# Binder Positions and Side-Chain Choice: A Nanobody against a DUF1080 Domain

The target is a DUF1080 domain-containing protein from Acidobacteriaceae.

Target sequence: MEADAQRAGQTIPGEDWVQLFNGKDLSGWTPVGAESWSVESDGVLHGKGLTKAYGYLETNRDYKDFQLSLRFKCVGDGNSGVFFHTAFKPNSVDTTQGMQFEIDCTMMHHTAGVYAEDGRGWVVWPAPENEGVVRRGDWNDYFLEVVGNRYRSRLNGVQMVDYTDPKPGAPDGRIALQLHAGGEGNMQFKDIWIRDLSK

Starting nanobody, the first baseline, numbered sequentially along the chain: QVQLVESGGGLVQPGGSLRLSCAASGITFYIDEMGWYRQAPGKQRELVARSNRNARTFYADSVKGRFTISRDNDKSTVYLQMNSLKPEDTAVYYCNIIVFNYWGGEEVESWGQGTQVTVSS

Computed backbone of the complex, before any changes:
């Protein structure tokens, strides 16, 4: 708890961070699509594309306002992301709502920016000088905050975006990790903690 | 650089079906956004169907339930399945693809030359 709060660059009195990923299995999560999600013996969550379609791992409950701390590693040059306020059509990788904090392993494709699933597409990109903050082939420290219509991201200690959405979509929904279709997904995640701010 | 070639248009009776294809070449990364637009004589070009970078689809109200957009990333090909065609669907159909230009940090938009679809009895 303390290490995770300090890793995220926060000290929170009365610590209420909880493990969103237990490091042992997929309890609390549901795969969406046909791609592989597994937990390695060392506690690493591994998303691996077995097909060329999209795949997701979504939380089993909705979140509204939250802070999310996680580590991710780009094993390959694929694309991924942390979706929030998300919902999927039944038995489908098609979303019906949601926003995304980007993860791109090619190093210059707007990691930590926000993409809107409502047709607007990109609503904010990180500053050009921060496009290279993402570490290829190594662990990245990712801190995300969603409070009402304000979306904030930090990557490896650097403030990436701070966006106030003038026309926010759904106010809650699932959190999901993505394996993008276009470049065989191969993503690792660990140390996923959440602080629910909507209590 | 990116070149788009549409095919699959033609003359069809009302109630018929057509499948448009858009073959893309010169793509070095995945397709960010893809879409089909159409333009009838004397009218403005209008959106028919669009798929965003996460494969979420959007359709014009006039084609919902009849048309389906899809992609085959292995073949760099974008499709439009058109069922239950009506005379008002008559138009030139244009493929539109947005591909992210990694080195410039910008999206590059490309349009095909169009394929004619004519629905008449």
């Amino acid at each position: 708890m303390e290490a995770d709060a300090q890793r995220a660059g926060q000290t929170i009195p009365g610590e209420d961070w909880v493990q969103l990923f237990n490091g042992k299995d997929l309890s609390g999560w549901t795969p969406v699509g046909a791609e592989s999600w597994s937990v390695e013996s060392d506690g690493v969550l591994h998303g691996k594309g077995l097909t060329k379609a999209y795949g997701y791992l979504e939380t089993n409950r909705d979140y509204k306002d939250f802070q999310l701390s996680l580590r991710f590693k780009c094993v390959g040059d694929g694309n991924s992301g942390v979706f929030f306020h998300t919902a999927f059509k039944p038995n489908s990788v098609d979303t019906t709502q949601g926003m995304q904090f980007e993860i791109d392993c090619t190093m210059m494709h707007h990691t930590a920016g926000v993409y809107a699933e409502d047709g607007r597409g990109w609503v904010v990109w990180p500053a050009p000088e921060n496009e290279g903050v993402v570490r290829r082939g190594d662990w990245n420290d990712y801190f995300l905050e969603v409070v009402g219509n304000r979306y904030r991201s930090r990557l490896n200690g650097v403030q990436m975006v701070d966006y106030t959405d003038p026309k926010p979509g759904a106010p809650d929904g699932r959190i999901a990790l993505q394996l993008h279709a276009g470049g065989e997904g191969n993503m690792q995640f660990k140390d996923i903690w959440i602080r629910d701010l909507s209590k | 650089q990116v070149q788009l070639v549409e095919s699959g248009g033609g003359l069809v009776q009302p109630g018929g079906s057509l499948r448009l294809s858009c073959a893309a070449s010169g793509i070095t990364f995945y397709i960010d956004e893809m879409g089909w637009y159409r333009q009838a004589p004397g009218k403005q070009r209008e959106l028919v169907a669009r798929s965003n970078r996460n494969a979420r689809t959007f359709y014009a109200d006039s084609v919902k339930g009849r048309f389906t957009i899809s992609r085959d990333n292995d073949k760099s090909t974008v499709y439009l399945q058109m069922n239950s065609l009506k005379p008002e669907d008559t138009a030139v159909y244009y493929c539109n693809i947005i591909v992210f230009n990694y080195w410039g940090g910008e999206e590059v938009e490309s349009w095909g030359q169009g394929t004619q679809v004519t629905v008449s009895s």

Every structure and every binding effect described here was computed, not measured.

1. The first variant carried two neighbouring replacements in CDR2 of the binder, R53I and N54Y. In the baseline, the side chain of R53 formed a salt bridge with target E102 and packed against Y115 and W122, while its backbone hydrogen-bonded to Y54, Y115 and H180. N54 hydrogen-bonded to target Q100, E117 and Q178 and packed against F83 and E117. The variant underperformed the baseline in silico by a wide margin, so the starting design remained the baseline. The model settled on no reliable placement for either new side chain, so no new contacts can be described. A likely factor is that isoleucine, being uncharged, cannot pair with E102, but the two replacements were not separated.

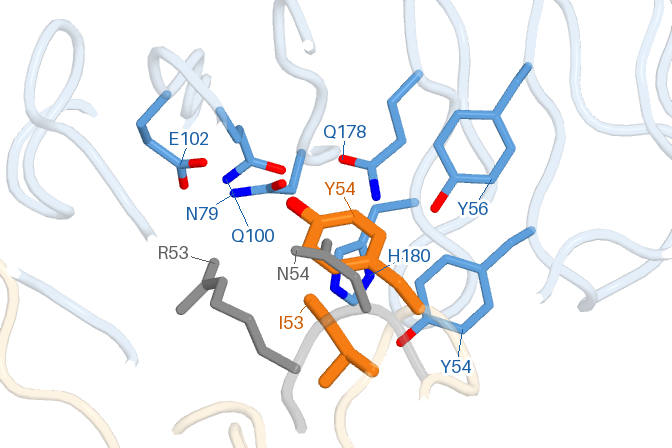
R53I and N54Y laid onto the earlier design's pose, with the old side chains in gray, the new ones in orange and target residues including Y54, Q100, E102 and Q178 in blue. Throughout, dashed lines are the polar contacts of just the one model drawn; only those that persist from model to model count as bonds in the text.

2. The next variant combined D32G in CDR1 with Y102L and G105A in CDR3. Binder D32 had no steady partner on the target. Y102 packed against target M107 and M108, and G105 only grazed H110 and W125. The predicted effect was strongly negative, and the baseline was kept. The modelled interface was too uncertain to show what the new residues touched. Leucine lacks the aromatic ring that tyrosine had set against the two methionines, which may have mattered, though the loss cannot be assigned to any one of the three changes.

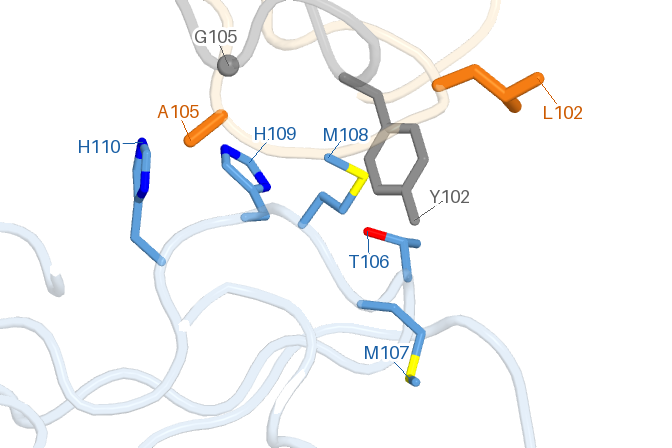
Y102L and G105A laid onto the earlier design's pose, near target residues T106, M107, M108, H109 and H110.

3. A single replacement followed in CDR2, R56L. The side chain of R56 hydrogen-bonded to the backbone of target T96 and E117 and packed against T95, T96 and E117. The replacement brought a large predicted loss, and R56 stayed in the baseline. No trustworthy position emerged for L56. With only one residue changed, the loss belongs to this position. Leucine is similar in bulk to part of the arginine side chain but has no polar group to hydrogen-bond with, which probably explains much of the result.

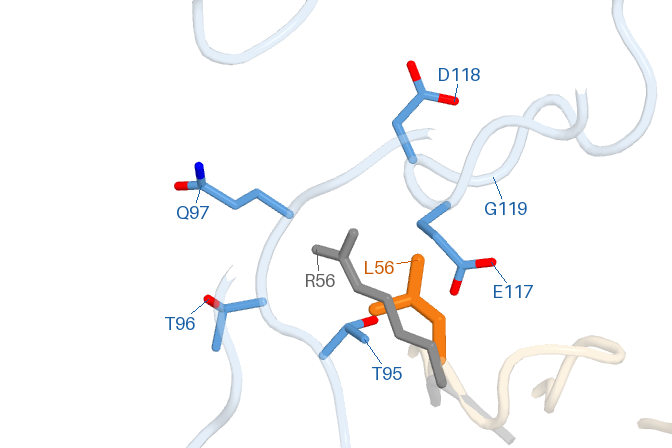
R56L laid onto the earlier design's pose, beside target residues T95, T96, Q97, E117, D118 and G119.

4. The same arginine was changed again, this time to glycine and together with its neighbour: A55L and R56G. A55 made a small packing contact with target Y54, and R56 held the contacts just described. In silico the variant fell far below the baseline, which did not change. Here too, the model gave no dependable view of the new residues. Glycine has no side chain at all, so it could not replace the hydrogen bonds of R56. That fits the previous variant, although the larger leucine at position 55 may have contributed.

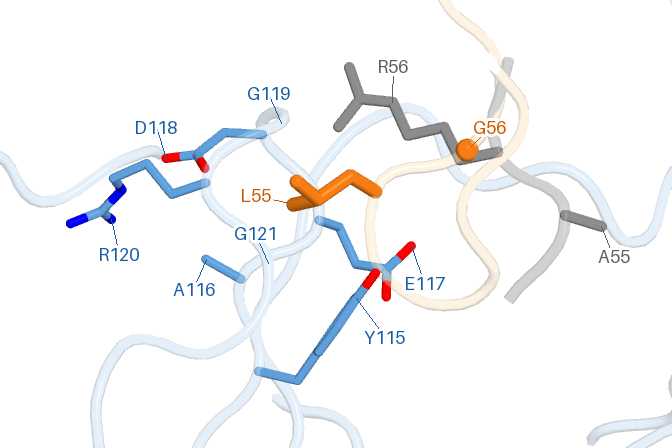
A55L and R56G laid onto the earlier design's pose, near target residues Y115, A116, E117, D118 and G119.

5. In CDR1, E33V replaced an acidic residue whose side chain hydrogen-bonded to target Y115. The variant was predicted to be much worse than the baseline, and E33 was retained. The location of V33 at the interface could not be resolved. Since this was the only change, the loss can be traced to it. Valine is nonpolar and cannot hydrogen-bond through its side chain, so losing the link to Y115 is a plausible cause.

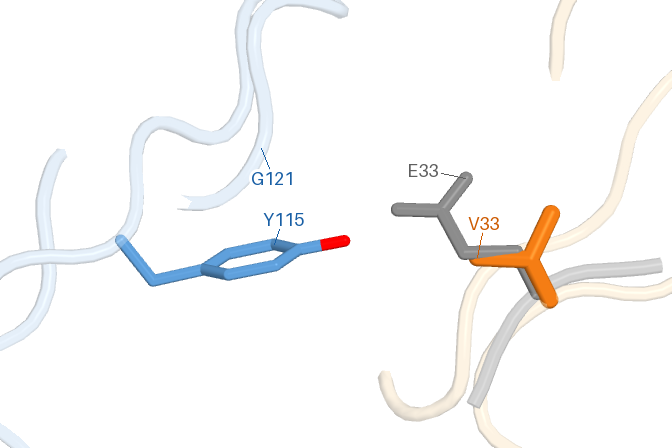
E33V laid onto the earlier design's pose, facing target residues Y115 and G121.

6. N52E changed another polar residue in CDR2. N52 packed against target Y115 and hydrogen-bonded to target E117. The computed outcome was a heavy loss, and the baseline still carried N52. The new glutamate had no clear modelled position. Asparagine is neutral, whereas glutamate is normally negative, as is E117; repulsion between like charges probably worked against this single replacement.

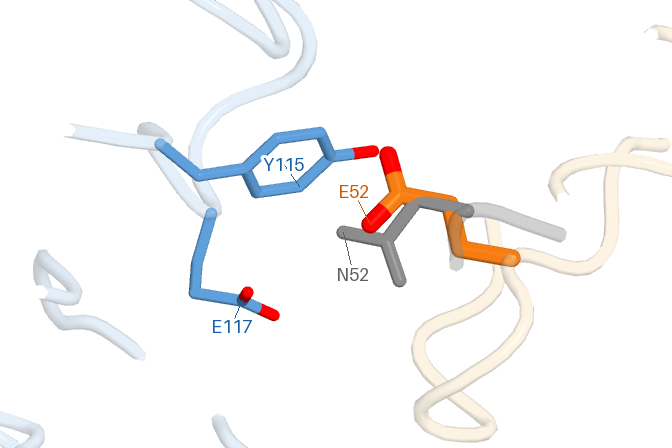
N52E laid onto the earlier design's pose, beside target residues Y115 and E117.

7. This variant joined R53M in CDR2 to F100L in CDR3. R53 still held its salt bridge with target E102 and its packing against Y115 and W122, and F100 packed against target M108, H109 and H110. The pair markedly underperformed in silico, so neither replacement was carried forward. Neither new side chain could be placed with any assurance. Methionine, like the isoleucine tried earlier, has no charge to offer E102, which may be part of the reason. The share due to F100L is unknown.

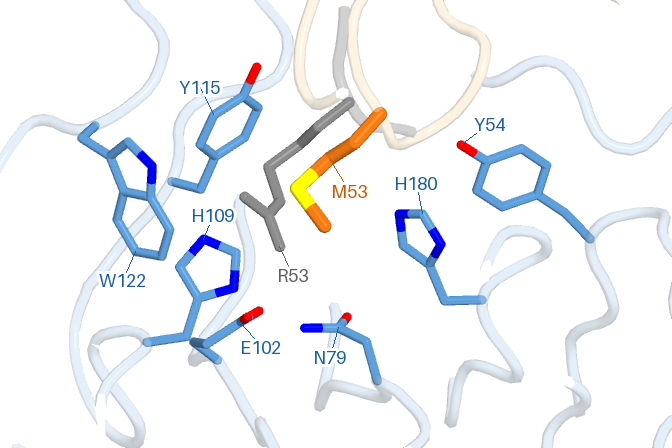
R53M laid onto the earlier design's pose, near target residues Y54, E102, Y115, W122 and H180.

8. Position 53 was then tested alone, with R53K. The residue being replaced was the same arginine, with its salt bridge to target E102, its packing and its backbone hydrogen bonds. The variant outperformed the baseline in silico and became the new baseline. K53 kept all of those contacts and added a hydrogen bond to target Q100. Elsewhere, binder N73 gained a hydrogen bond to Y54, and E107 came to pack against W125. Lysine preserves the positive charge that E102 favors, and the extra polar contact may account for the gain.

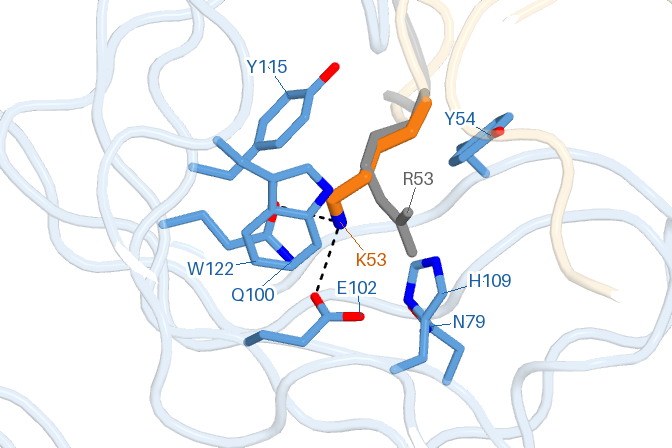
R53K, with target residues Y54, Q100, E102, Y115 and W122.

9. Y30R replaced an aromatic residue in CDR1 that only skimmed target G78, N79, D104 and E184. The predicted effect was neutral: the variant ranked level with the baseline, which therefore kept Y30. R30 formed a salt bridge with target D104 and packed against N79, while binder N73 lost its hydrogen bond to Y54. The opposite charges of arginine and aspartate suit each other, but the lost contact may have offset that benefit.

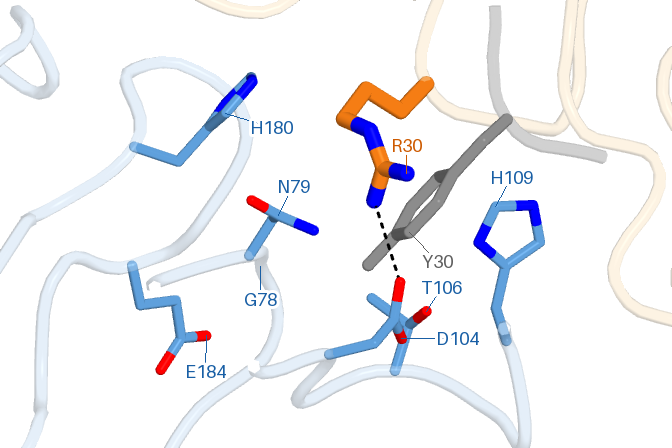
Y30R, with target residues G78, N79, D104, H109 and E184.

10. Two replacements came next, D32N in CDR1 and F58M in CDR2. In the current baseline D32 hydrogen-bonded to target H109, and F58 packed against D118 and G119. The pair underperformed in silico, a plain loss, and the baseline stood. N32 had no steady partner on the target, whereas M58 packed against the same two residues as before. The missing hydrogen bond at position 32 is the more visible change, but the variant does not prove which replacement was responsible.

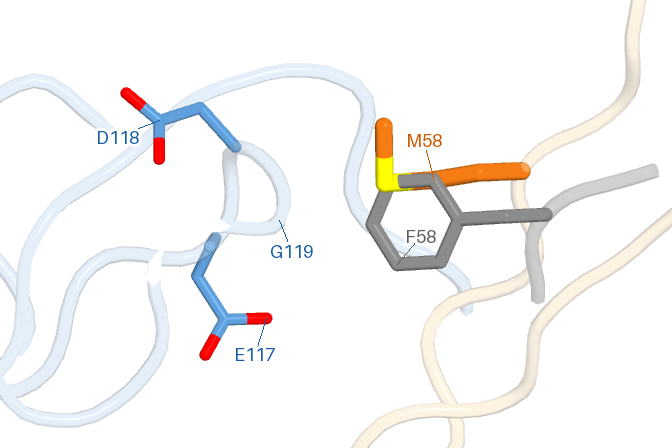
F58M, with target residues E117, D118 and G119.

11. G105Y put a large aromatic side chain in CDR3 where glycine had only brushed target W125. This gave a predicted gain, and Y105 entered the baseline. The tyrosine packed against target P128 and E131. The gain came despite two losses elsewhere: the hydrogen bond from N73 to Y54 and the packing of F100 against M108. The likely reason is added contact surface, since glycine has no side chain with which to reach those residues.

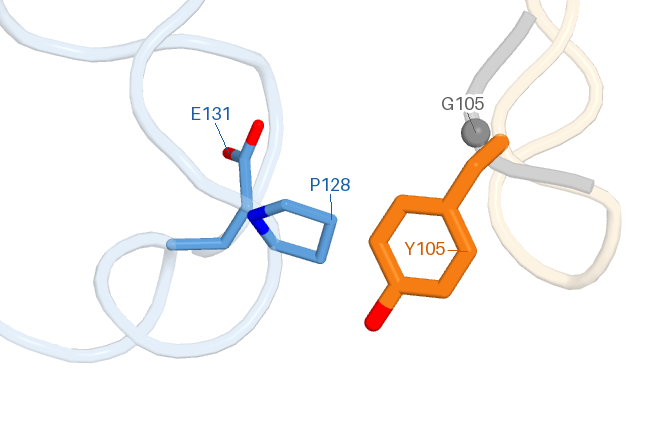
G105Y, with target residues P128 and E131.

12. Y30R returned in the new background, joined by A55G in CDR2 and G104I in CDR3. Y30 now hydrogen-bonded to the backbone of target G182 and packed against it, A55 packed against Y54, and G104 had no steady contact. The predicted effect was positive, and all three replacements were carried forward. R30 formed a salt bridge with D104, hydrogen-bonded to the backbone of D77 and G78, and packed against H109. G55 only just reached Y54 and D94, I104 still had no steady contact, and binder D32 gained a hydrogen bond to W122. The charge pairing at R30 may have helped, but Y30R alone had been neutral earlier, so the gain cannot be credited to one replacement.

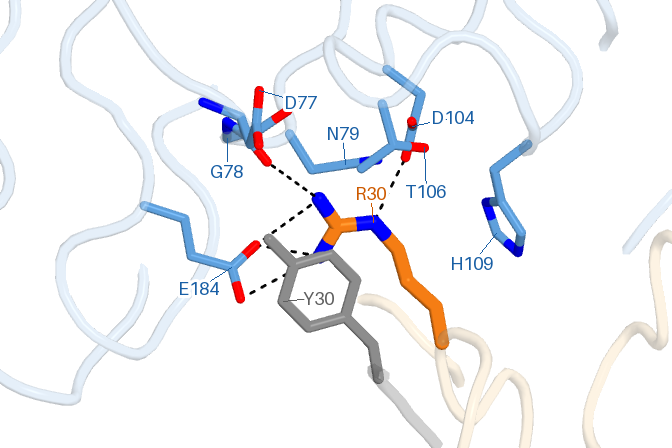
Y30R in the new background, with target residues D77, G78, N79, D104 and H109.

13. Position 33 was revisited with E33K, which exchanged the acid that hydrogen-bonded to target Y115 for a base. The variant fell far short of the baseline in silico, and E33 remained. No firm contacts could be assigned to K33. Reversing the charge is the likely problem, and the result agrees with the earlier failure of valine: neither residue supplies an acidic group.

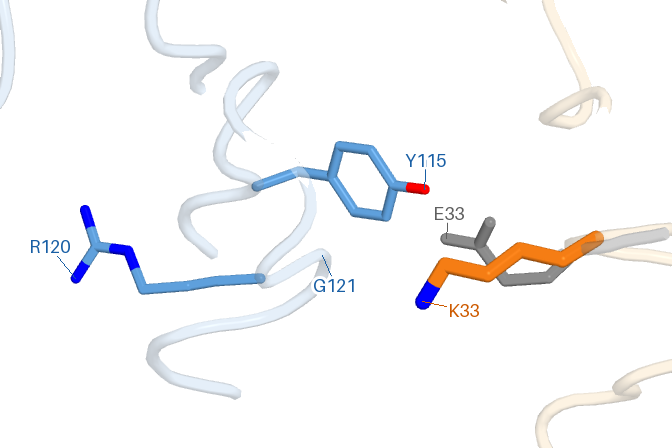
E33K laid onto the earlier design's pose, near target residues Y115, R120 and G121.

14. G55V tested a branched side chain in CDR2, where glycine made only slight contact with target Y54 and D94. The result was a predicted loss, and G55 was kept. V55 actually packed against Y54, so it gained contact on paper. The contacts therefore do not explain the outcome.

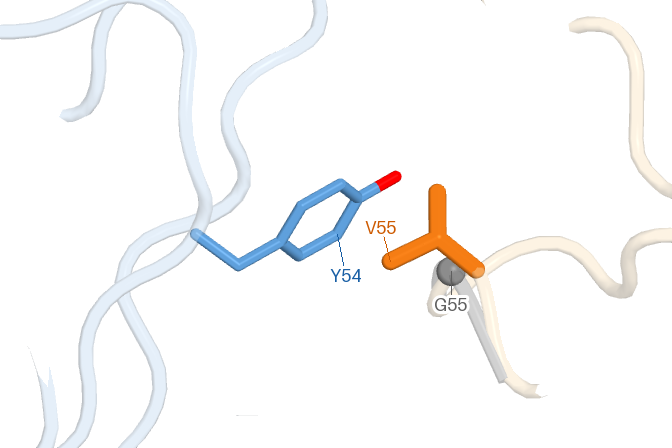
G55V, with target residue Y54.

15. The last variant paired E33D in CDR1 with T57P in CDR2. E33 hydrogen-bonded to target Y115, and T57 to target D94. The variant outperformed the baseline in silico, and both replacements were adopted. D33 kept the hydrogen bond to Y115. P57 scarcely met D94, and F100 no longer packed against H109. Aspartate retains the acidic group of glutamate, which probably explains why the Y115 contact survived, but the contacts do not show where the gain came from.

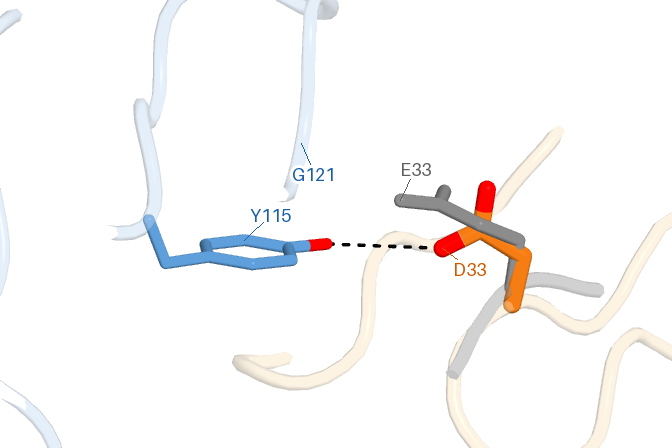
E33D, with target residues Y115 and G121.

This last variant was the best design overall, with a large predicted gain over the starting nanobody.

Final nanobody sequence: QVQLVESGGGLVQPGGSLRLSCAASGITFRIDDMGWYRQAPGKQRELVARSNKNGRPFYADSVKGRFTISRDNDKSTVYLQMNSLKPEDTAVYYCNIIVFNYWIYEEVESWGQGTQVTVSS

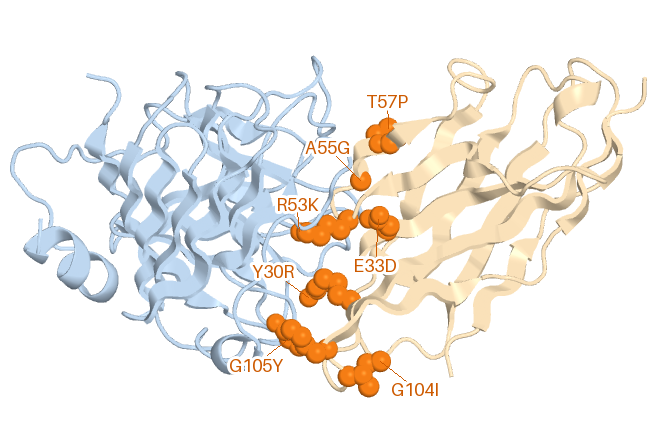
The whole final complex, with the target in pale blue, the binder in pale orange and the side chains that differ from the starting design as orange spheres.

Taken together, the predictions favor a binder that meets this target with well-matched polar and charged side chains in CDR1 and CDR2 and aromatic ones in CDR3. Position 53 wants a positive charge facing E102: lysine outperformed arginine, while both variants with a nonpolar residue there failed, each alongside another change. Position 56 wants arginine, since leucine alone and glycine in a pair both brought large losses. Position 33 wants an acid for Y115, not valine or lysine. Asparagine suits position 52, near E117, where an added negative charge is best avoided. Asparagine at 54 also makes many contacts, though its one replacement was tested only in a pair.

At position 55, a small residue looks safest. Aspartate at 32 and arginine at 30 make sensible polar contacts, but the evidence for each is mixed with other changes or neutral. In CDR3, tyrosine at 105 is the clearest gain, reaching P128 and E131. Keeping F100 and Y102 aromatic is reasonable but less certain, because their leucine replacements were never tested alone. The separate effects of F58M, G104I and T57P remain open.